# Tuning a minibinder against a HEAT repeat protein

The target is a HEAT repeat protein from Pseudomonadota, or possibly one domain of it: MIARGVPDELLYVPIVISMDPPDFQWSQAICISLASHPHVNVRGNAILGFGHLARTCRRIDAAAVVPLIAAALQDESAYVRGHADDAAGDLLHYLDVRVPGHES

The starting design is a three-helix minibinder of 78 residues: MKEKEKFLVKEIAKLLMQLSKELKKNGGKGAEKIARKGMENIRKVLKEEDPNITEEQMEKIVMEAWYEVIAEFLAKEQ

Folding the sequences together gives this model.
Amino acid sequence: MIARGVPDELLYVPIVISMDPPDFQWSQAICISLASHPHVNVRGNAILGFGHLARTCRRIDAAAVVPLIAAALQDESAYVRGHADDAAGDLLHYLDVRVPGHES
Amino acid sequence: MKEKEKFLVKEIAKLLMQLSKELKKNGGKGAEKIARKGMENIRKVLKEEDPNITEEQMEKIVMEAWYEVIAEFLAKEQ
């Protein structure tokens, strides 16, 4: 049932605003708000967006974001877990920030 | 907010909604490239409409346009 009712317009919002952020704080806040979305693709893309922000802005609010990525590494969805792994790698690579549960 | 900025926010919001539709249709494998090119095009439109526009002004307009678009998208979930 989750696949039905997907808000199609939200799917790529976290991708666009993290790759070309008009403002770091705003883009991060939107990704944080979407990281708990019930749809796996929206939530997964929001998590991936944190890795993008590490690359594009060279910063992250680690206190807010690290716990979200860590939880996503344990998400029931393989899509979300894969994106969490990618995001955790980006935080380590660009910011030298470690996420609990990430193999490095 | 100046009247020109308000006009540009509405115009850019339309373009962002069009970009979102394109990503839905064609985004799978190439989503990041489509997003990057779409935003490059939006910045080009802003410079055409206001040749003296600064990066800070463009960022403000894009953020406000996104805010309107995202609020509309979230309202549709209700």
């Amino acid at each position: 049932m989750i696949a039905r009712g997907v808000p199609d317009e939200l799917l790529y919002v976290p991708i666009v605003i993290s790759m070309d952020p008009p403002d770091f704080q705003w883009s991060q806040a939107i990704c944080i708000s979407l990281a708990s979305h019930p749809h796996v693709n929206v939530r997964g893309n929001a998590i991936l967006g944190f890795g993008h922000l590490a690359r594009t802005c060279r910063r992250i609010d680690a206190a807010a974001v690290v716990p979200l990525i860590a939880a996503a590494l344990q998400d029931e969805s393989a899509y979300v877990r894969g994106h969490a792994d990618d995001a955790a790698g980006d935080l380590l690579h660009y910011l030298d920030v470690r996420v609990p549960g990430h193999e490095s | 907010m100046k009247e020109k900025e308000k006009f540009l926010v509405k115009e850019i919001a339309k373009l962002l909604m069009q970009l979102s539709k394109e990503l839905k249709k064609n985004g799978g494998k190439g989503a990041e490239k489509i997003a990057r090119k779409g935003m490059e095009n939006i910045r080009k439109v802003l410079k055409e409409e206001d040749p003296n526009i600064t990066e800070e002004q463009m960022e403000k307009i894009v953020m406000e346009a996104w805010y309107e678009v995202i609020a509309e998208f979230l309202a549709k979930e209700q």

The site on the target is a largely hydrophobic helical surface formed by Leu10, Tyr12, Val13, Val16, Ile17, Met19 and Trp26. Around it lie Pro7, Pro22, His37, Arg55 and the acidic Asp8, Glu9, Asp20 and Asp23.

All structures and binding effects here are computed rather than measured, and may be mistaken. Each trial mutates the best design so far, called the baseline.

## 1. What does A35Y do?

The binder's Ala35, on helix 2, rests against target Val16. With tyrosine there, the design scores far below the baseline, and the model cannot place it reliably. The ring is probably too large for the space between the proteins.

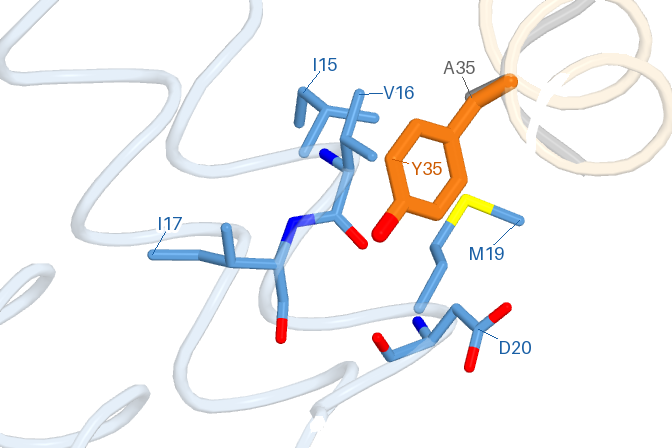
A35Y is overlaid on the baseline pose near target Val16, Met19 and Asp20, with the old side chain gray, the new one orange and target residues blue. Here and below, any dashes link polar atoms that lie close in one sampled model; the text follows the consensus of the predictions, so the two can differ.

## 2. How does L19Q/E32M/I70N fare?

In the binder, Leu19 grazes target Val16, Glu32 meets target Met19, and Ile70 lies against target Val13 and Trp26. The variant is much less likely to bind, by the model, and has no dependable pose. Making two hydrophobic residues polar may be the cause, though no mutation is tested alone.

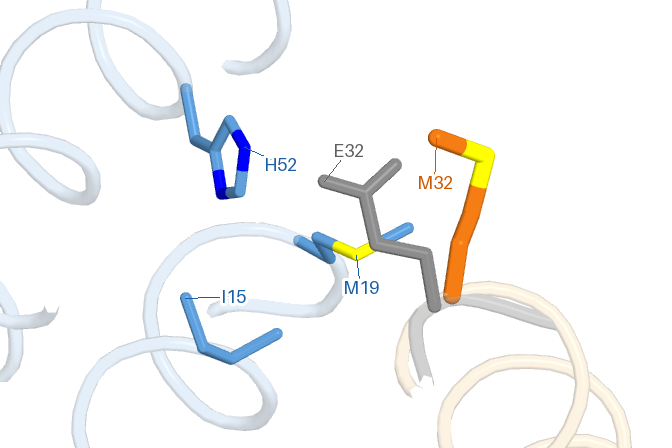
E32M is laid onto the baseline pose beside target Ile15, Met19 and His52.

## 3. What comes of E32F/E59W/M63Y?

Aromatic rings replace three binder residues: Glu32 at target Met19, Glu59 at target Pro22, and Met63 at target Pro22 and Trp26. The combination is computed to be strongly unfavorable. No trustworthy complex emerges, so crowding by the rings is only a plausible guess.

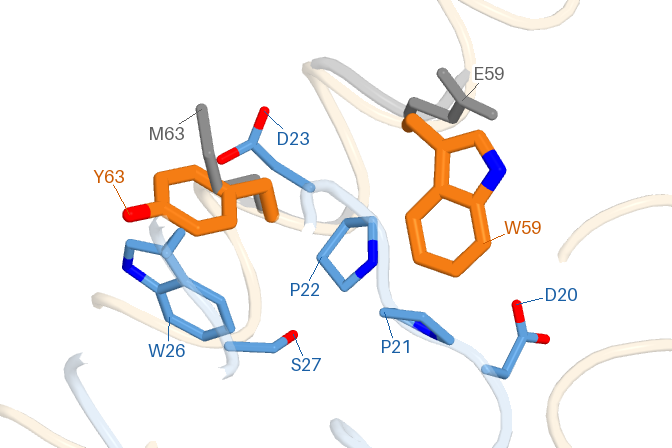
M63Y and E59W are superimposed on the baseline pose near target Pro22, Asp23 and Trp26.

## 4. What is the effect of A31G?

The binder's Ala31 sets its methyl group against target Tyr12. The glycine variant is expected to be a weaker binder, and its placement is uncertain. Glycine offers no side chain for packing, and its flexibility may also loosen helix 2.

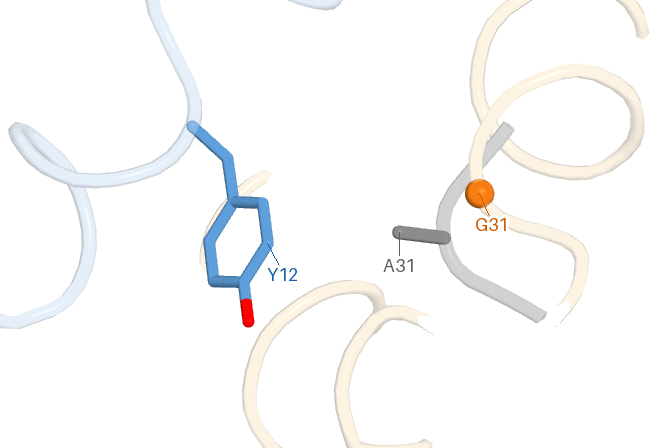
A31G is shown beside target Tyr12.

## 5. How does A35V compare?

This trial returns to the binder's Ala35 and its contact with target Val16. Valine scores far above the baseline and is carried forward.

Val35 reaches both Val16 and Met19 of the target, and the pose shifts. Binder Met17, Lys24 and Ala31 pick up target Glu9, Tyr12 and Met19, respectively, while binder Leu74 loses its packing against target Leu10. A modest increase in bulk seems to reseat this design where tyrosine may simply not fit.

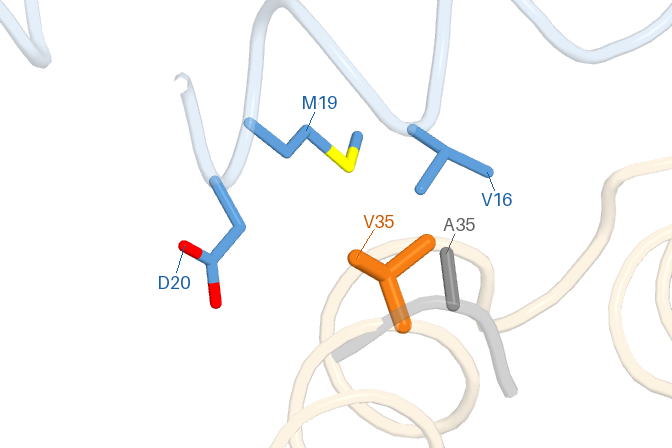
A35V appears with target Val16, Met19 and Asp20.

## 6. What happens with W66L/F73Y/K76D?

On binder helix 3, Trp66 spans target Val13, Val16, Ile17 and Trp26. Binder Phe73 meets target Pro7 and Leu10, while Lys76 has no lasting partner. The variant is expected to be a much weaker binder.

Leu66 retains only target Ile17, Tyr73 retains only target Leu10, and Asp76 remains unengaged. Losing the broad tryptophan ring is a likely cause, but the other mutations may contribute.

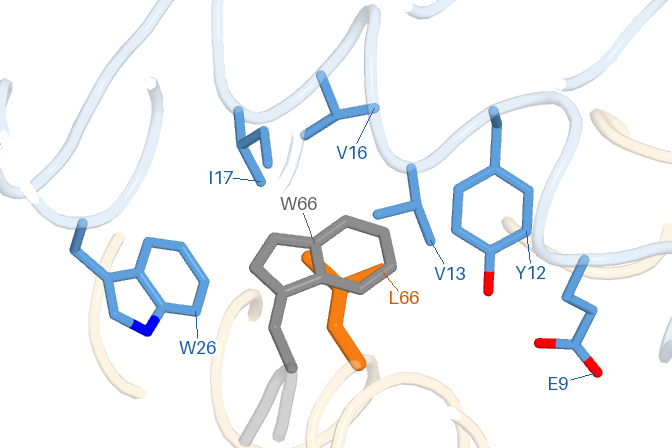
W66L is drawn among target residues including Val13, Val16, Ile17 and Trp26.

## 7. Where does S20L/E59K/M63I land?

The binder's Ser20 touches target Glu9, its Glu59 touches target Pro22, and its Met63 meets target Pro22, Asp23 and Trp26. By the model, this variant is more likely to bind, and it becomes the baseline.

Leu20 extends from target Glu9 to Tyr12 and Val13, Lys59 adds a salt bridge to target Asp23, and Ile63 keeps target Pro22 and Trp26. Target Glu9 trades its contact with binder Met17 for a salt bridge with binder Lys24, and binder Glu77 reaches target Pro7. Wider hydrophobic coverage and better charge pairing could both help, though their shares are unknown.

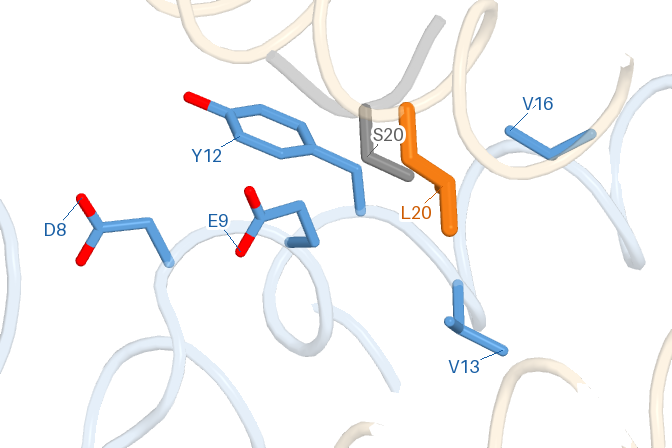
S20L is shown with target Asp8, Glu9, Tyr12, Val13 and Val16.

## 8. What does L23A change?

Leu23, on binder helix 1, leans on target Tyr12. Shortening it is computed to be unfavorable. Ala23 only skims target Tyr12 and Val16, binder Lys24 loses its bridge to target Glu9, and binder Lys59 comes off target Pro22. The leucine may help steady the wider interface.

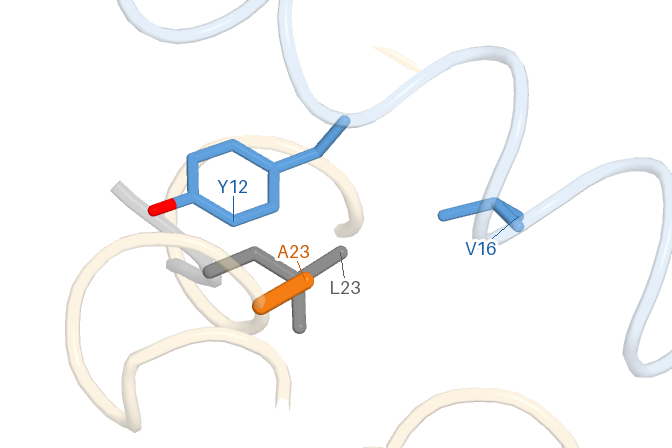
L23A appears beside target Tyr12 and Val16.

## 9. How does G27L/M39N/W66M perform?

Gly27, in a binder loop, brushes target Tyr12. Binder Met39 lies against target Val16 and Asp20, and Trp66 covers the target's hydrophobic center. The mutant scores far below the baseline.

Leu27 gains packing with target Tyr12 and Asn39 hydrogen-bonds to target Asp20, but neither Asn39 nor Met66 holds target Val16. The salt bridges from binder Lys24 and Arg43 also disappear. These losses probably outweigh the new contacts.

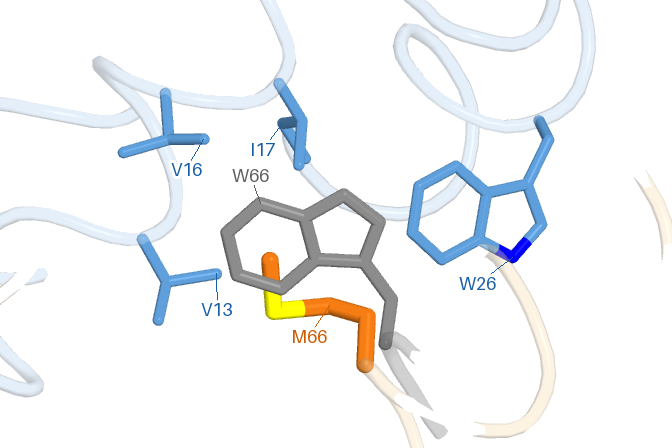
W66M is drawn with target Val13, Val16, Ile17 and Trp26.

## 10. What follows from K59N?

The binder's Lys59 lies along target Pro22 and Asp23, forming a salt bridge with the latter. Asparagine scores about level with the baseline, so lysine stays. Asn59 still touches target Pro22 and hydrogen-bonds to its backbone, which may offset the lost charge pair.

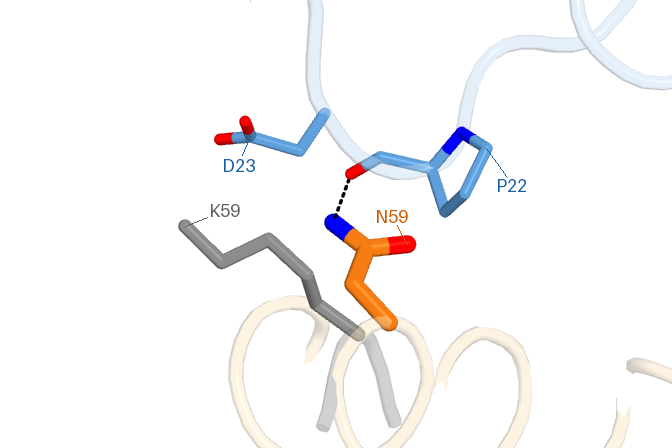
K59N is shown next to target Pro22 and Asp23.

## 11. How does Y67F turn out?

The binder's Tyr67 both rests against target Trp26 and hydrogen-bonds to it. Removing the hydroxyl is computed to be roughly neutral, and the baseline is kept. Phe67 preserves the packing, suggesting that the hydrogen bond adds little.

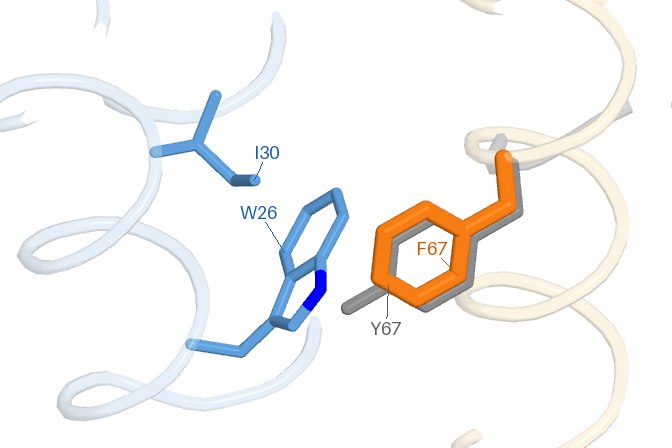
Y67F appears with target Trp26 and Ile30.

## 12. What about V35A/Y67I/L74Y?

Binder Val35 contacts target Val16 and Met19, Tyr67 engages target Trp26, and Leu74 just reaches target Leu10. By the model, the variant is about as likely to bind as the baseline, which stays.

Ala35 keeps only target Val16, Ile67 grazes target Trp26, and Tyr74 lightly touches target Leu10, Leu34 and His37. Given valine's large effect in trial 5, these contacts do not explain the tie. The other mutations, here or in trial 7, may compensate.

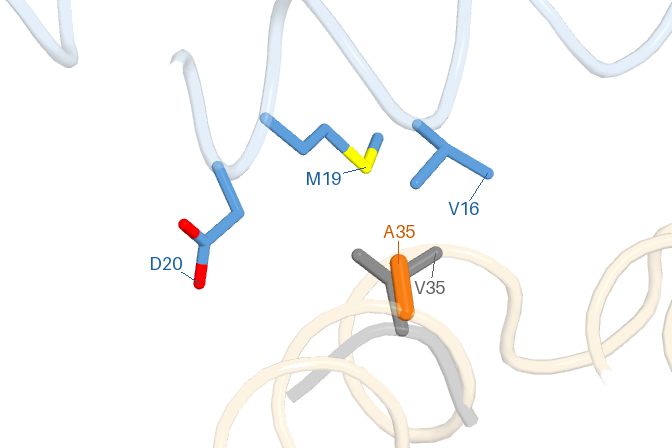
V35A is drawn beside target Val16, Met19 and Asp20.

## 13. What does F73L do?

In the current baseline, binder Phe73 sits against target Pro7 and Glu9. The leucine variant is expected to be a stronger binder and takes over as the baseline.

Leu73 keeps both contacts and adds target Leu10. Binder Ile70 gains target Trp26, Lys76 gains target Pro7, and Glu77 leaves that proline while gaining a hydrogen bond to target His37. The smaller, branched side chain may let helix 3 settle more snugly.

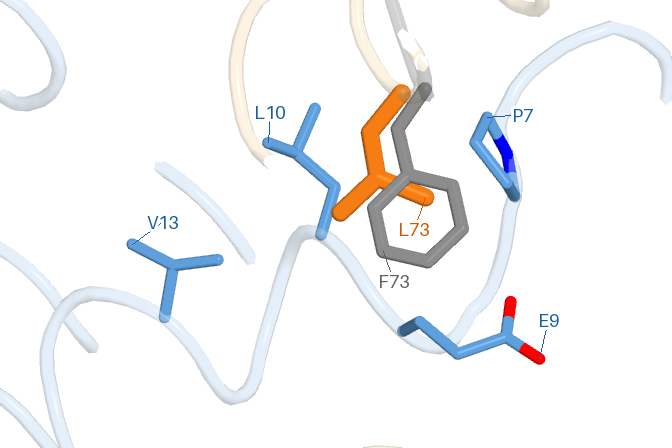
F73L is shown among target Pro7, Glu9, Leu10 and Val13.

## 14. How does L19M/L20E/E77K fare?

Binder Leu19 touches target Val16, and Leu20 covers target Glu9, Tyr12 and Val13. Binder Glu77 meets target Leu10 and hydrogen-bonds to target His37. Together, the mutations score below the baseline.

Met19 holds its contact, but Glu20 keeps only target Tyr12 and Lys77 finds no stable partner. Binder Lys24, Ile70 and Leu73 lose interactions too. Placing an acid near target Glu9 and giving up the histidine hydrogen bond are both plausible costs.

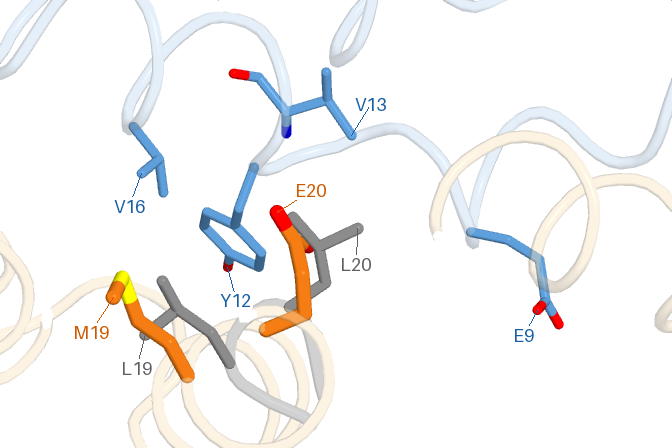
L20E and L19M appear with target Glu9, Tyr12, Val13 and Val16.

## 15. What results from E32L/R43M/W66Q?

Binder Glu32 touches target Met19 and pairs with target Arg55, Arg43 pairs with target Asp20, and Trp66 spans the central patch. The variant is far less likely to bind, by the model.

Both salt bridges vanish, Leu32 hardly reaches target Met19, Met43 has no consistent contact, and Gln66 keeps only target Trp26. Uncovering the hydrophobic center probably compounds the loss of charge pairing.

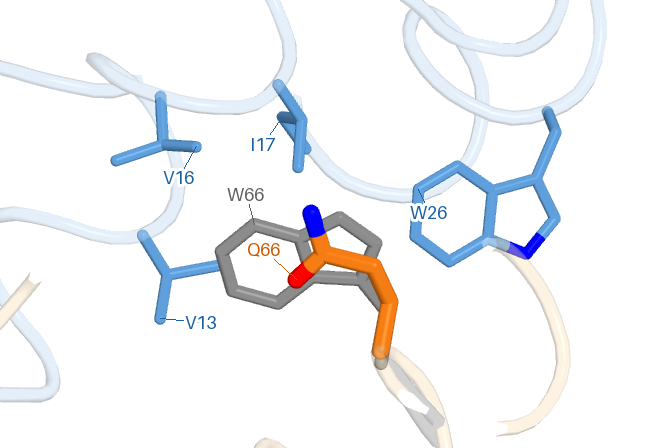
W66Q is drawn against target Val13, Val16, Ile17 and Trp26.

## 16. How does R43K compare?

Arg43, on binder helix 2, forms a salt bridge with target Asp20. Lysine scores about the same and is not carried forward. It makes the same bridge, so either positive side chain appears to serve.

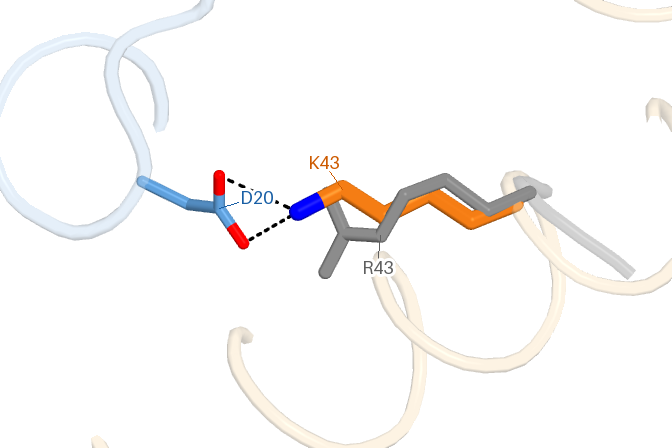
R43K is shown beside target Asp20.

## What this target wants from a binder

The best design carries S20L/A35V/E59K/M63I/F73L, has a confidently modelled interface and scores far above the start: MKEKEKFLVKEIAKLLMQLLKELKKNGGKGAEKIVRKGMENIRKVLKEEDPNITEEQMKKIVIEAWYEVIAELLAKEQ

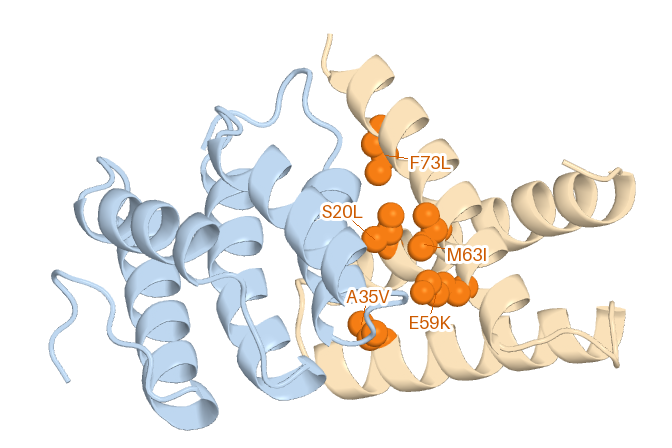
The final complex shows the target in pale blue and the binder in pale orange, with side chains that differ from the start as orange spheres.

The predictions favor broad hydrophobic coverage, centered on binder Trp66 over target Val13, Val16, Ile17 and Trp26. Every variant lacking this tryptophan scores far lower, although each carries other mutations too.

Around it, the model prefers aliphatic binder residues: Leu23 at target Tyr12, Leu73 at target Pro7 and Leu10, and Val35 at target Val16 and Met19, though alanine can match valine in one combination. Binder Leu20, Ile63 and Ile70 fit this pattern, with support only from combined mutations.

At the rim, the favored design pairs binder Lys24, Arg43 and Lys59 with target acids, Glu32 with target Arg55, and Glu77 with target His37. There is some latitude, as the binder tolerates Lys43, Asn59 or Phe67.

The predictions argue against tyrosine at binder position 35, glycine at 31 and alanine at 23. They also disfavor combinations that make hydrophobic contact residues polar or load positions 32, 59 and 63 with aromatic rings.